# A Minibinder for Nucleoside 2-Deoxyribosyltransferase: Substitutions Along a Helical Interface

The target is nucleoside 2-deoxyribosyltransferase from Bacteria candidate phyla.

Target sequence: MKIFISHKFRGADKADLRIKLGEISFILEKNGHQTILYFRDKENWQTRNFPPGKVIKEAFKEIRKCDAVLALIDHRETSEGMLLEIGYAKALDKKIILLISKNLPSPTLEAIADKVLKFSNLKDFDKKLKNYGN

Starting binder sequence: MLEKAAKLLKKLIEKIGGDKDKIIEVAKKISEKAKNNEEAQKIIDDFIKKIKSIGDGEKGENKAIDALIMFVFKLVDIDDEVFKIVKEVVESL

In silico complex, binder last:
Amino acid sequence: MKIFISHKFRGADKADLRIKLGEISFILEKNGHQTILYFRDKENWQTRNFPPGKVIKEAFKEIRKCDAVLALIDHRETSEGMLLEIGYAKALDKKIILLISKNLPSPTLEAIADKVLKFSNLKDFDKKLKNYGN
Amino acid sequence: MLEKAAKLLKKLIEKIGGDKDKIIEVAKKISEKAKNNEEAQKIIDDFIKKIKSIGDGEKGENKAIDALIMFVFKLVDIDDEVFKIVKEVVESL
């Protein structure tokens, strides 16, 4: 599958985020998927004063090209951008995969996701992904 | 092993950042210690070519860091022996 990786950008430690998202991307690609990380692939991790709505509109363009959205839920605070991306993908009948920290339940997102992967670390992610049906 | 690799990557990036010359030097040290591993050699050769193709400046440094992250994950996924080599090289910096 071609998978858009949805994640919180604002307020995240940039170095830790880059490594974690790189690990998720690597695991997905090792399992035969293609990944899109918007800020890595399109913005080179640069933050800029973009007009309101530019980033989300570009993300929507990328989501339309994908089969699925994988949303990383690893922070207590909600992300407006992630919620918009998930909602847009759901409206387009894209597959919704939650990769969610076990300490951060999100009942509404879990209820609309096609797959919920709970994690405390990423070591079992590879095995769970291999068992994932098409 | 990937969790340990993530911690190792944080140390590596703190030590050398996105400095292309230092990144290539690290890759060559890993290549020397892993010379009998054909899978590692292919990954290393492809990586060095990629780093040399990256431009200079802040944009280039960011691209080099992203490439370095994927490079380390690819290497440590080969086996525990390659992971130990990567760890030795990073800790020797």

Everything reported here, structures and outcomes alike, is computed from predicted models of the interface; nothing has been measured.

## Trial 1: K63R

The starting design is the first incumbent, the best design so far. Its K63 sits on binder helix 4, at the edge of the interface, where it only grazes target N44. The substitution K63R keeps the positive charge on a larger side chain.

Against the incumbent, K63R likely wins on binding, and it is carried forward. R63 itself still only skims N44. The visible change is next door: binder N62 gains a hydrogen bond to N44 and contact with W45. A slight resettling of the helix may be the reason, but the contacts at position 63 do not explain the gain.

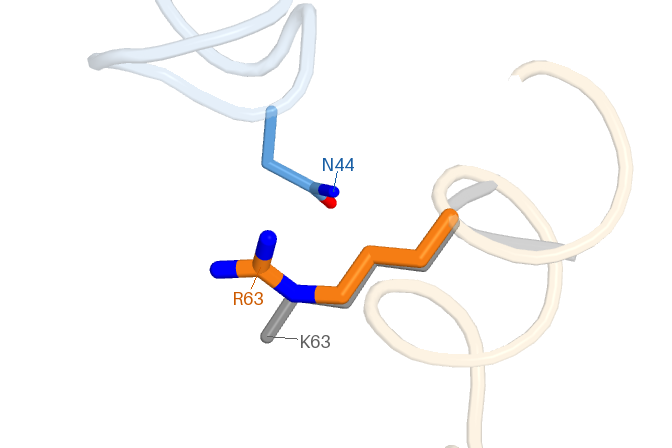
Close-up of K63R beside target N44, with the old side chain in gray, the new one in orange and the target in blue. Each close-up shows one of several predicted models, with close polar atoms joined by dashes; only those that persist from model to model count as bonds in the text.

## Trial 2: F73E

Binder F73, on helix 4, lies against G22, E23 and F26 of a target helix. F73E replaces its aromatic ring with a negatively charged carboxylate.

According to the prediction, F73E makes the binder far worse at holding the target, so F73 stays. The model does not place E73 reliably, and no contacts can be read from it. A plausible reason is that glutamate brings a negative charge close to target E23 and gives up the ring that met F26.

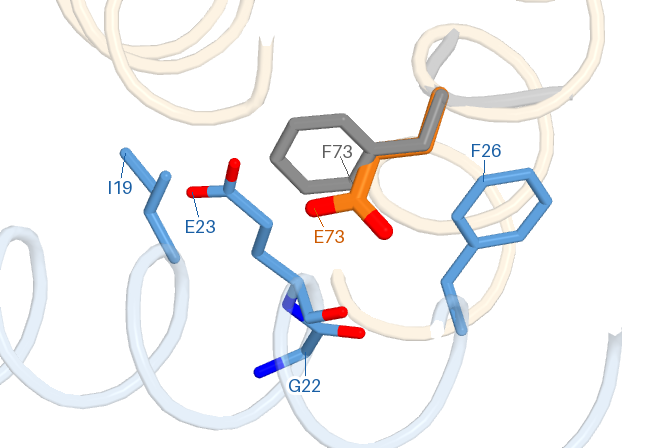
Close-up of F73E laid onto the earlier design's pose, with target I19, G22, E23 and F26.

## Trial 3: L2A + K10I + I69V

Three contact residues change together. On binder helix 1, L2 rests on target I27 and K10 forms a salt bridge with D16. On helix 4, I69 covers R18 and I19.

Scoring of L2A + K10I + I69V against the target places it far below the incumbent, which is retained. A2 makes only glancing contact with E23, I10 trades the salt bridge for contact with I19, and V69 keeps I19 but loses R18. N62 also loses its contact with W45 and a hydrogen bond to N44. Less nonpolar surface and a lost charge pair probably both contribute, though the trial cannot apportion the blame.

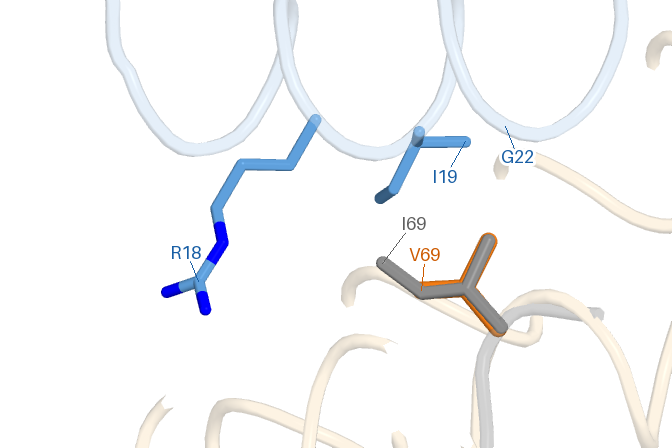
Close-up of I69V, with target R18, I19 and G22.

## Trial 4: F73Y + L93V

F73 is revisited, this time with a substitution that keeps the ring and adds a hydroxyl. L93V, in the binder's terminal loop, accompanies it; L93 has no steady contact with the target.

The binder with F73Y + L93V is predicted to outbind the incumbent, and both substitutions are carried forward. Y73 still covers G22, E23 and F26, and its side chain now hydrogen-bonds to the backbone of target I19. V93, like L93, has no steady contact. The tyrosine evidently fits the site, but the pair was tested together, so the gain cannot be assigned to either.

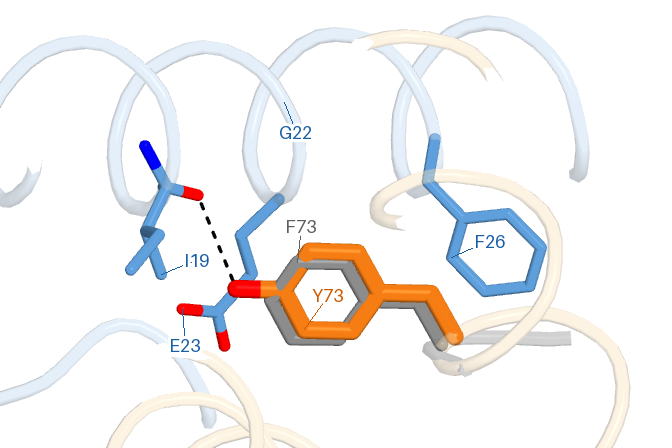
Close-up of F73Y, with target I19, G22, E23 and F26.

## Trial 5: K74G + D77N

These neighbors sit further along helix 4. K74 lies against target F26; D77 also touches F26 and forms a salt bridge with K30.

Adding K74G + D77N to the binder should make binding weaker, and the incumbent stands. G74 has almost no contact with F26, while N77 keeps F26 and exchanges the salt bridge for a hydrogen bond to K30. N62 loses W45. Glycine has no side chain to cover F26 and tends to loosen a helix, which may account for the loss, but D77N is not separated from it here.

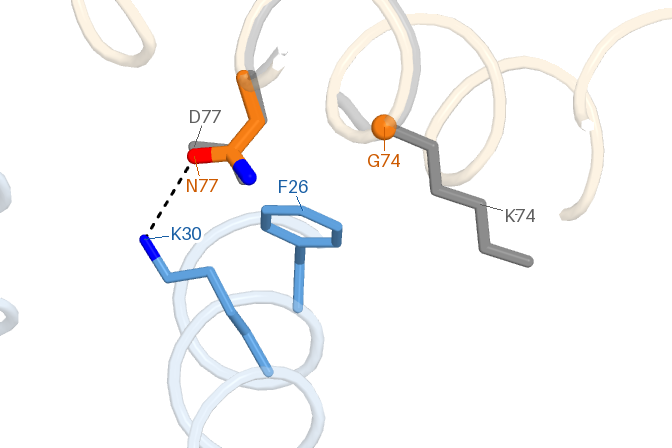
Close-up of K74G and D77N, with target F26 and K30.

## Trial 6: K10F + I65A

K10 now lies along target D16 as well as forming a salt bridge with it. I65, on helix 4, rests on R18. K10F swaps charge for an aromatic ring, and I65A trims a branched side chain to a methyl group.

Against the incumbent, K10F + I65A likely loses on binding by a wide margin, and neither is kept. F10 turns to A15 and I19, leaving D16 without its partner, and A65 hardly reaches R18. Elsewhere, I13 loses I19, and N62 loses W45 and a hydrogen bond to R18. The missing positive charge opposite D16 is one likely cause, and the smaller residue at 65 another.

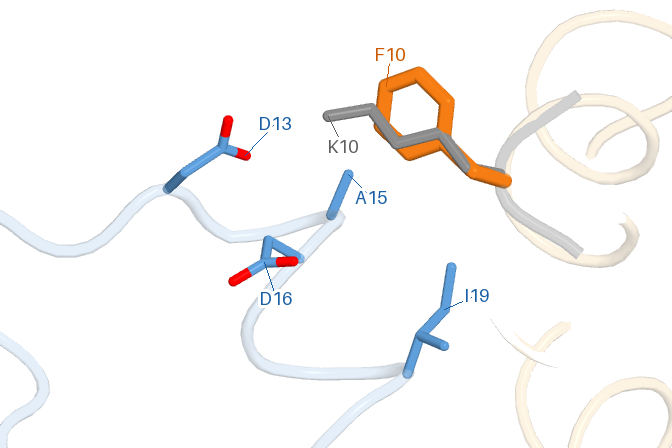
Close-up of K10F, with target D13, A15, D16 and I19.

## Trial 7: K10E + M70R

K10 changes again, here to the opposite charge. With it goes M70, a helix 4 residue whose flexible nonpolar side chain covers target G22 and F26; M70R makes it long and positive.

According to the prediction, K10E + M70R makes the binder far worse at holding the target, and the incumbent remains. Neither new residue is placed reliably, so there are no contacts to interpret. Simple chemistry offers a reason: E10 would put a negative charge near the negative D16, and R70 would put a charge where a nonpolar side chain had met F26.

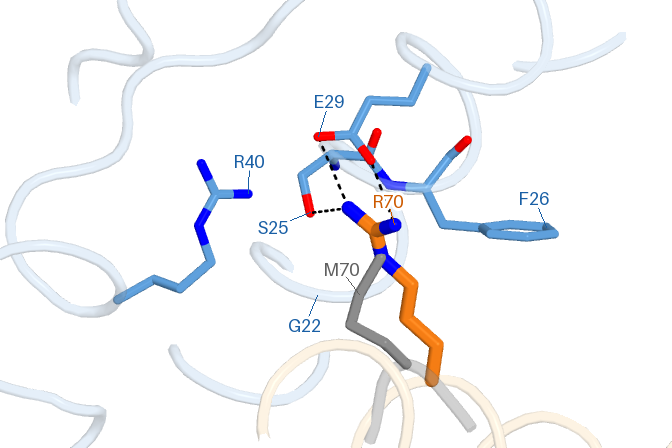
Close-up of M70R, with target G22, S25, F26, E29 and R40.

## Trial 8: A6F + N62F

A6, on helix 1, just brushes target I19 and E23. N62, on helix 4, is far busier: it hydrogen-bonds to R18 through both backbone and side chain, bonds to the backbone of N44, and touches N44 and W45. Both become phenylalanine.

Scoring of A6F + N62F against the target places it far below the incumbent, which stays in place. F6 gains contact with D16 and I19, and F62 reaches R18, W45 and Q46, yet only the backbone hydrogen bond to R18 survives at 62. Contacts made by L2, K10 and K59 also thin out. Phenylalanine cannot replace the polar side-chain bonds of asparagine, a likely part of the loss.

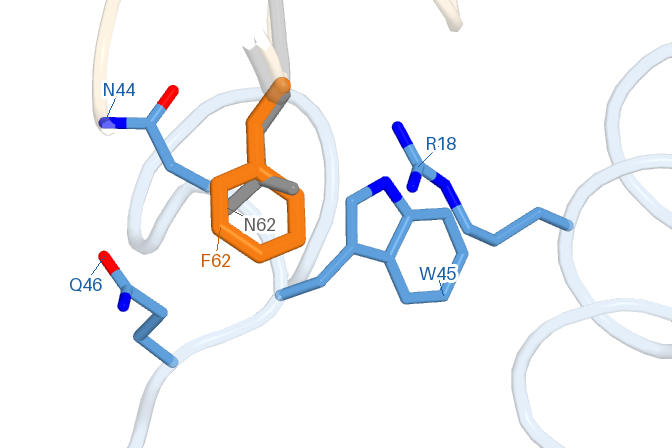
Close-up of N62F, with target R18, N44, W45 and Q46.

## Trial 9: E88S

E88 sits on helix 5 and has no steady contact with the target. E88S removes its charge and shortens it.

The binder with E88S is predicted to match the incumbent, and the substitution is not adopted. S88 has no steady contact either, which fits a position remote from the interface.

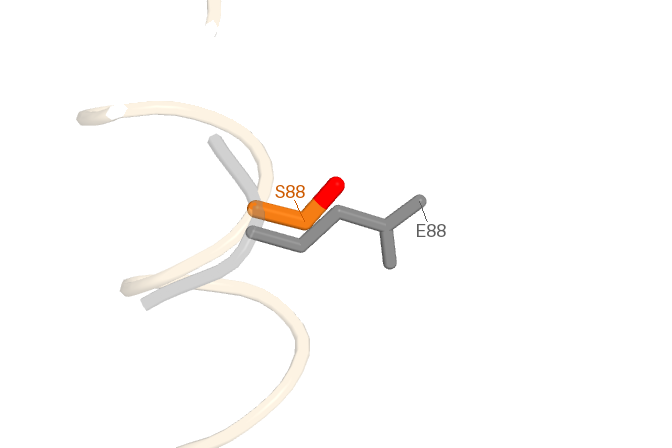
Close-up of E88S, where no target residue is near enough to be drawn.

## Trial 10: K59V + Y73F + K84E

K59, on helix 4, touches target N44 and hydrogen-bonds to it through its backbone. Y73 covers G22, E23 and F26 and bonds to the backbone of I19. K84, on helix 5, has no steady contact.

Adding K59V + Y73F + K84E to the binder should make binding weaker, and all three are set aside. V59 keeps N44 but not the backbone bond; F73 keeps its three neighbors but not the bond to I19; E84 remains out of contact. D66 gains W45, while K10 loses contact with D16 and N62 with W45. The losses are scattered, and nothing here isolates the cause.

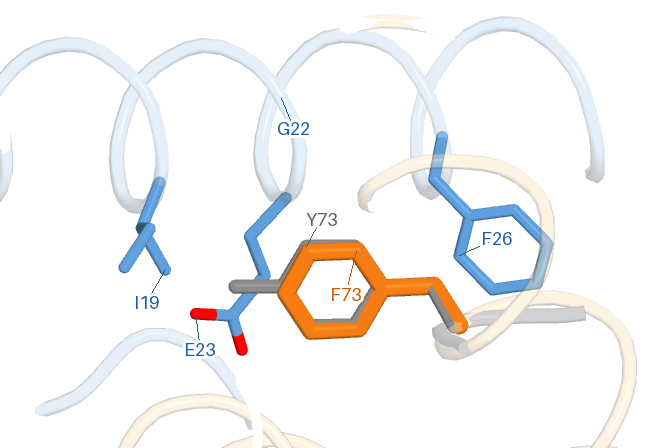
Close-up of Y73F, with target I19, G22, E23 and F26.

## Trial 11: D77N

D77N, seen earlier beside K74G, is now tested alone. D77 touches target F26 and forms a salt bridge with K30.

Against the incumbent, D77N likely ties on binding, and D77 is retained. N77 still meets F26 but has no bond to K30; R63 gains contact with N44, and K59 loses its backbone bond there. The salt bridge with K30 apparently adds little overall. Since D77N alone costs nothing clear, K74G becomes the likelier source of the loss in trial 5.

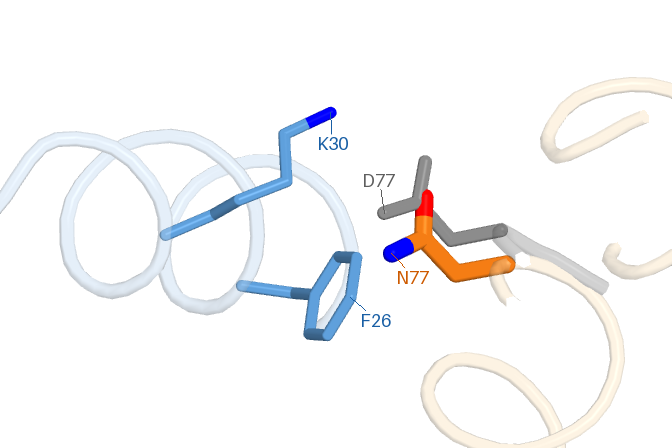
Close-up of D77N, with target F26 and K30.

## Trial 12: K59V + N62E + D77N

Two familiar substitutions join a new one. K59 touches N44 and holds a backbone bond to it; N62 has its polar network with R18 and N44, plus contact with W45; D77 pairs with K30 and touches F26.

According to the prediction, K59V + N62E + D77N makes the binder better at holding the target, and all three are carried forward. E62 forms salt bridges with target K14 and R18, keeps the backbone bond to R18, and still touches N44 and W45. V59 keeps N44, and N77 meets F26 and hydrogen-bonds to K30. R63 gains N44, while E58 loses a bond to Q46. A negative charge facing two positive ones makes N62E the most plausible contributor, but no variant tests it alone.

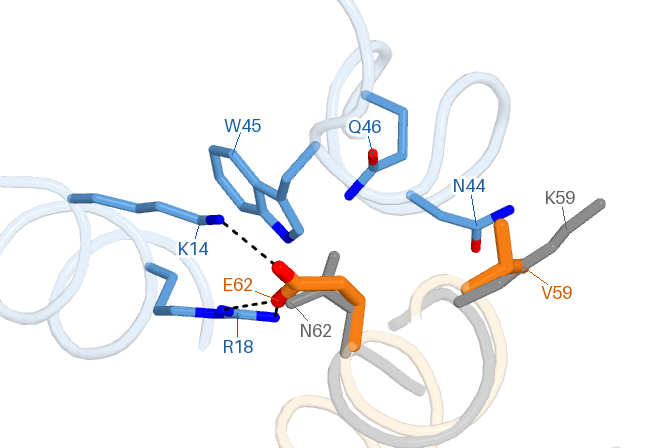
Close-up of K59V and N62E, with target K14, R18, N44, W45 and Q46.

## Trial 13: N77D

In the new incumbent, N77 touches F26 and hydrogen-bonds to K30. N77D restores the original aspartate.

Scoring of N77D against the target places it level with the incumbent, so N77 stays. D77 recovers the salt bridge with K30 and keeps F26. As in trial 11, charge at this position seems to matter little.

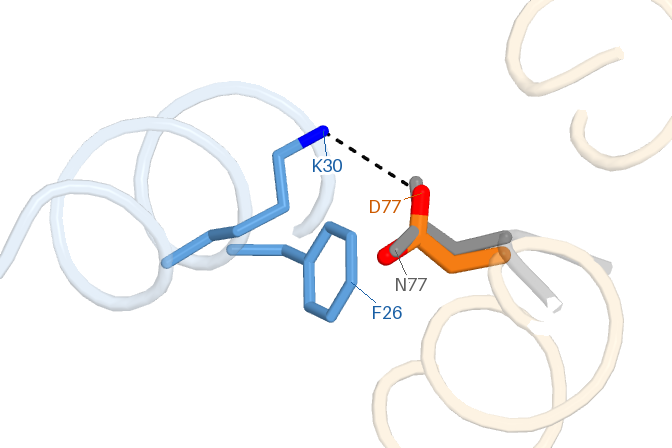
Close-up of N77D, with target F26 and K30.

## Trial 14: R63K + N77Q

R63K reverses the first substitution at a residue that now touches target N44. N77Q lengthens the side chain that meets F26 and K30.

The binder with R63K + N77Q is predicted to underperform the incumbent, which is kept. K63 still touches N44, but Q77 keeps only F26 and loses the bond to K30. E58 gains a salt bridge with target R48, with no evident net benefit. The return to lysine may contribute, as may the longer amide; the pair does not separate them.

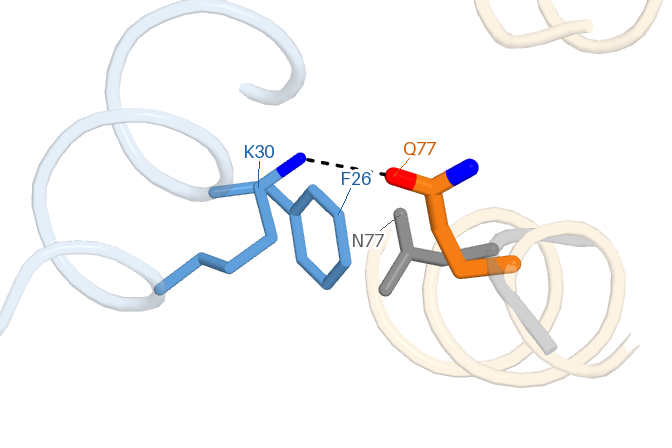
Close-up of N77Q, with target F26 and K30.

## Trial 15: A6K + Y73L

A6 still only brushes I19 and E23, while Y73 covers G22, E23 and F26 and bonds to the I19 backbone. A6K adds a long charged chain; Y73L gives a nonpolar residue without a ring.

Adding A6K + Y73L to the binder should make binding much weaker, and neither is kept. K6 lies against I19. L73 keeps E23 and F26 but loses G22 and the hydrogen bond. L2 loses E23 and F26, and E62 loses W45. Loss of the aromatic ring is a reasonable suspect, though A6K may share the blame.

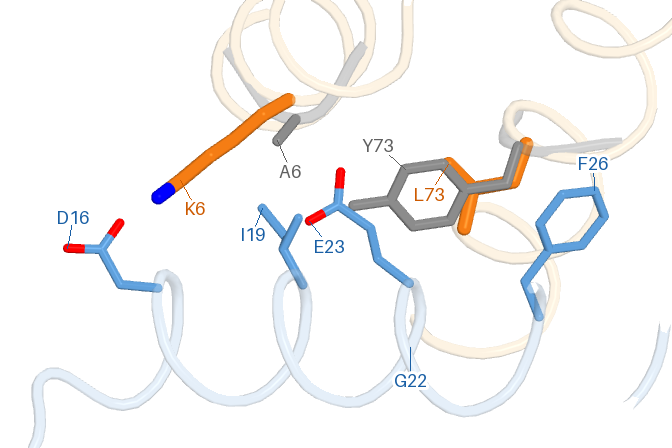
Close-up of A6K and Y73L, with target D16, I19, G22, E23 and F26.

## Trial 16: L2Y

L2, near the start of helix 1, now contacts target E23, F26 and I27. L2Y replaces it with a larger, partly polar aromatic residue.

Against the incumbent, L2Y likely loses on binding, and L2 stays. Yet Y2 keeps all three contacts, adds D126 and hydrogen-bonds to K30, while V59 gains Q46. The contacts do not explain the loss; they show only that more of them need not mean a better predicted binder.

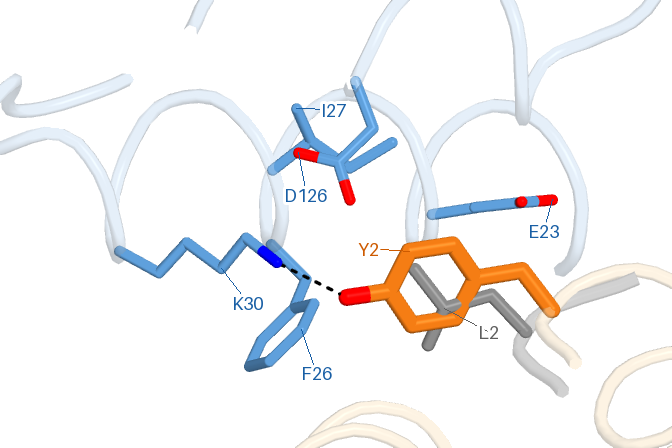
Close-up of L2Y, with target E23, F26, I27, K30 and D126.

## Trial 17: L2V + I69Y

L2 is shortened to valine, and I69, which covers target R18 and I19 from helix 4, becomes the bulkier tyrosine.

According to the prediction, L2V + I69Y makes the binder far worse at holding the target, and the incumbent stands. Neither new residue is placed reliably. The changes in size, smaller at 2 and larger at 69, may both disturb the fit, but their effects cannot be divided.

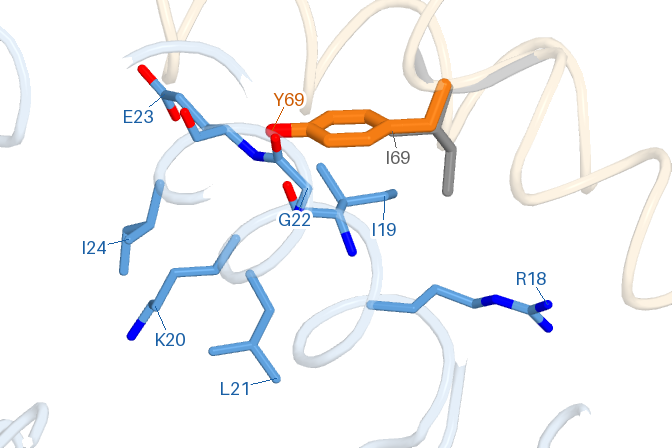
Close-up of I69Y laid onto the earlier design's pose, with target R18, I19, K20, L21, G22, E23 and I24.

## Trial 18: Y73F

Y73F is now tested alone. It removes the hydroxyl, and with it the bond to the I19 backbone, from the residue covering G22, E23 and F26.

Scoring of Y73F against the target places it level with the incumbent, and Y73 is retained. F73 keeps all three neighbors. The ring, rather than the hydroxyl, appears to do most of the work.

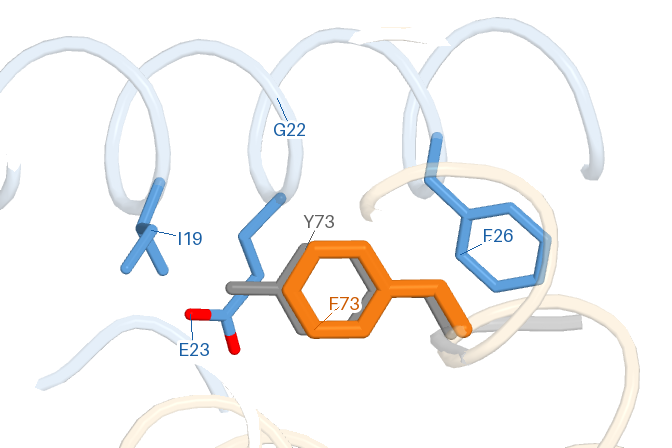
Close-up of Y73F, with target I19, G22, E23 and F26.

## The Final Design

The overall best is the incumbent from trial 12, carrying K59V, N62E, K63R, F73Y, D77N and L93V. It is predicted to bind far better than the starting design.

Final binder sequence: MLEKAAKLLKKLIEKIGGDKDKIIEVAKKISEKAKNNEEAQKIIDDFIKKIKSIGDGEVGEERAIDALIMFVYKLVNIDDEVFKIVKEVVESV

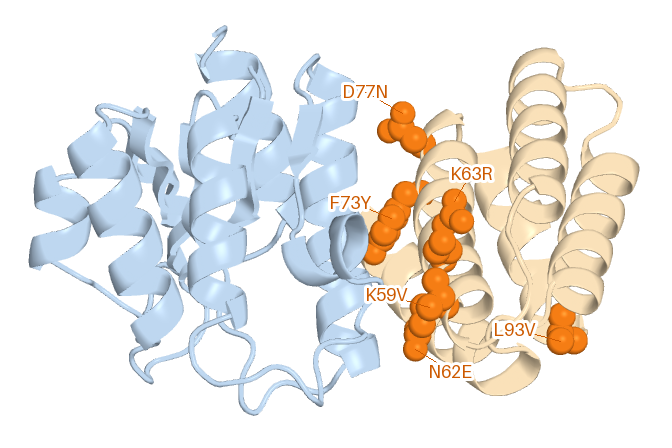
The whole final complex, with the target in pale blue, the binder in pale orange and the side chains that differ from the start as orange spheres.

## What This Target Wants from a Binder

The predictions favor two binder helices, 1 and 4, laid against the target helix that runs through R18, I19, G22, E23 and F26. Position 73 most clearly needs an aromatic ring: tyrosine and phenylalanine score level, glutamate alone fails badly, and leucine appears in a heavy loss.

Around it, the predictions favor keeping leucine at 2, isoleucine at 65 and 69, and methionine at 70. Only L2Y was tested alone; the other replacements lost in combination, so the cost of each is uncertain. K74 is also best kept, since glycine there is the likely cause of a loss.

Charge should complement the target. Lysine at 10 suits D16, and every trial replacing it loses heavily, always with other changes present. Glutamate at 62 suits K14 and R18, though its benefit was never isolated. Arginine at 63 is favored over lysine, for reasons the contacts leave unclear.

Other positions are more forgiving. Aspartate and asparagine are interchangeable at 77, valine at 59 is compatible with the best design, and E88, out of contact, can change freely.

The predictions advise against negative charge beside E23 or D16, positive charge at 70, and large additions at 6, where both attempts belong to losing combinations. They also caution against counting contacts: L2Y gains several and still scores worse.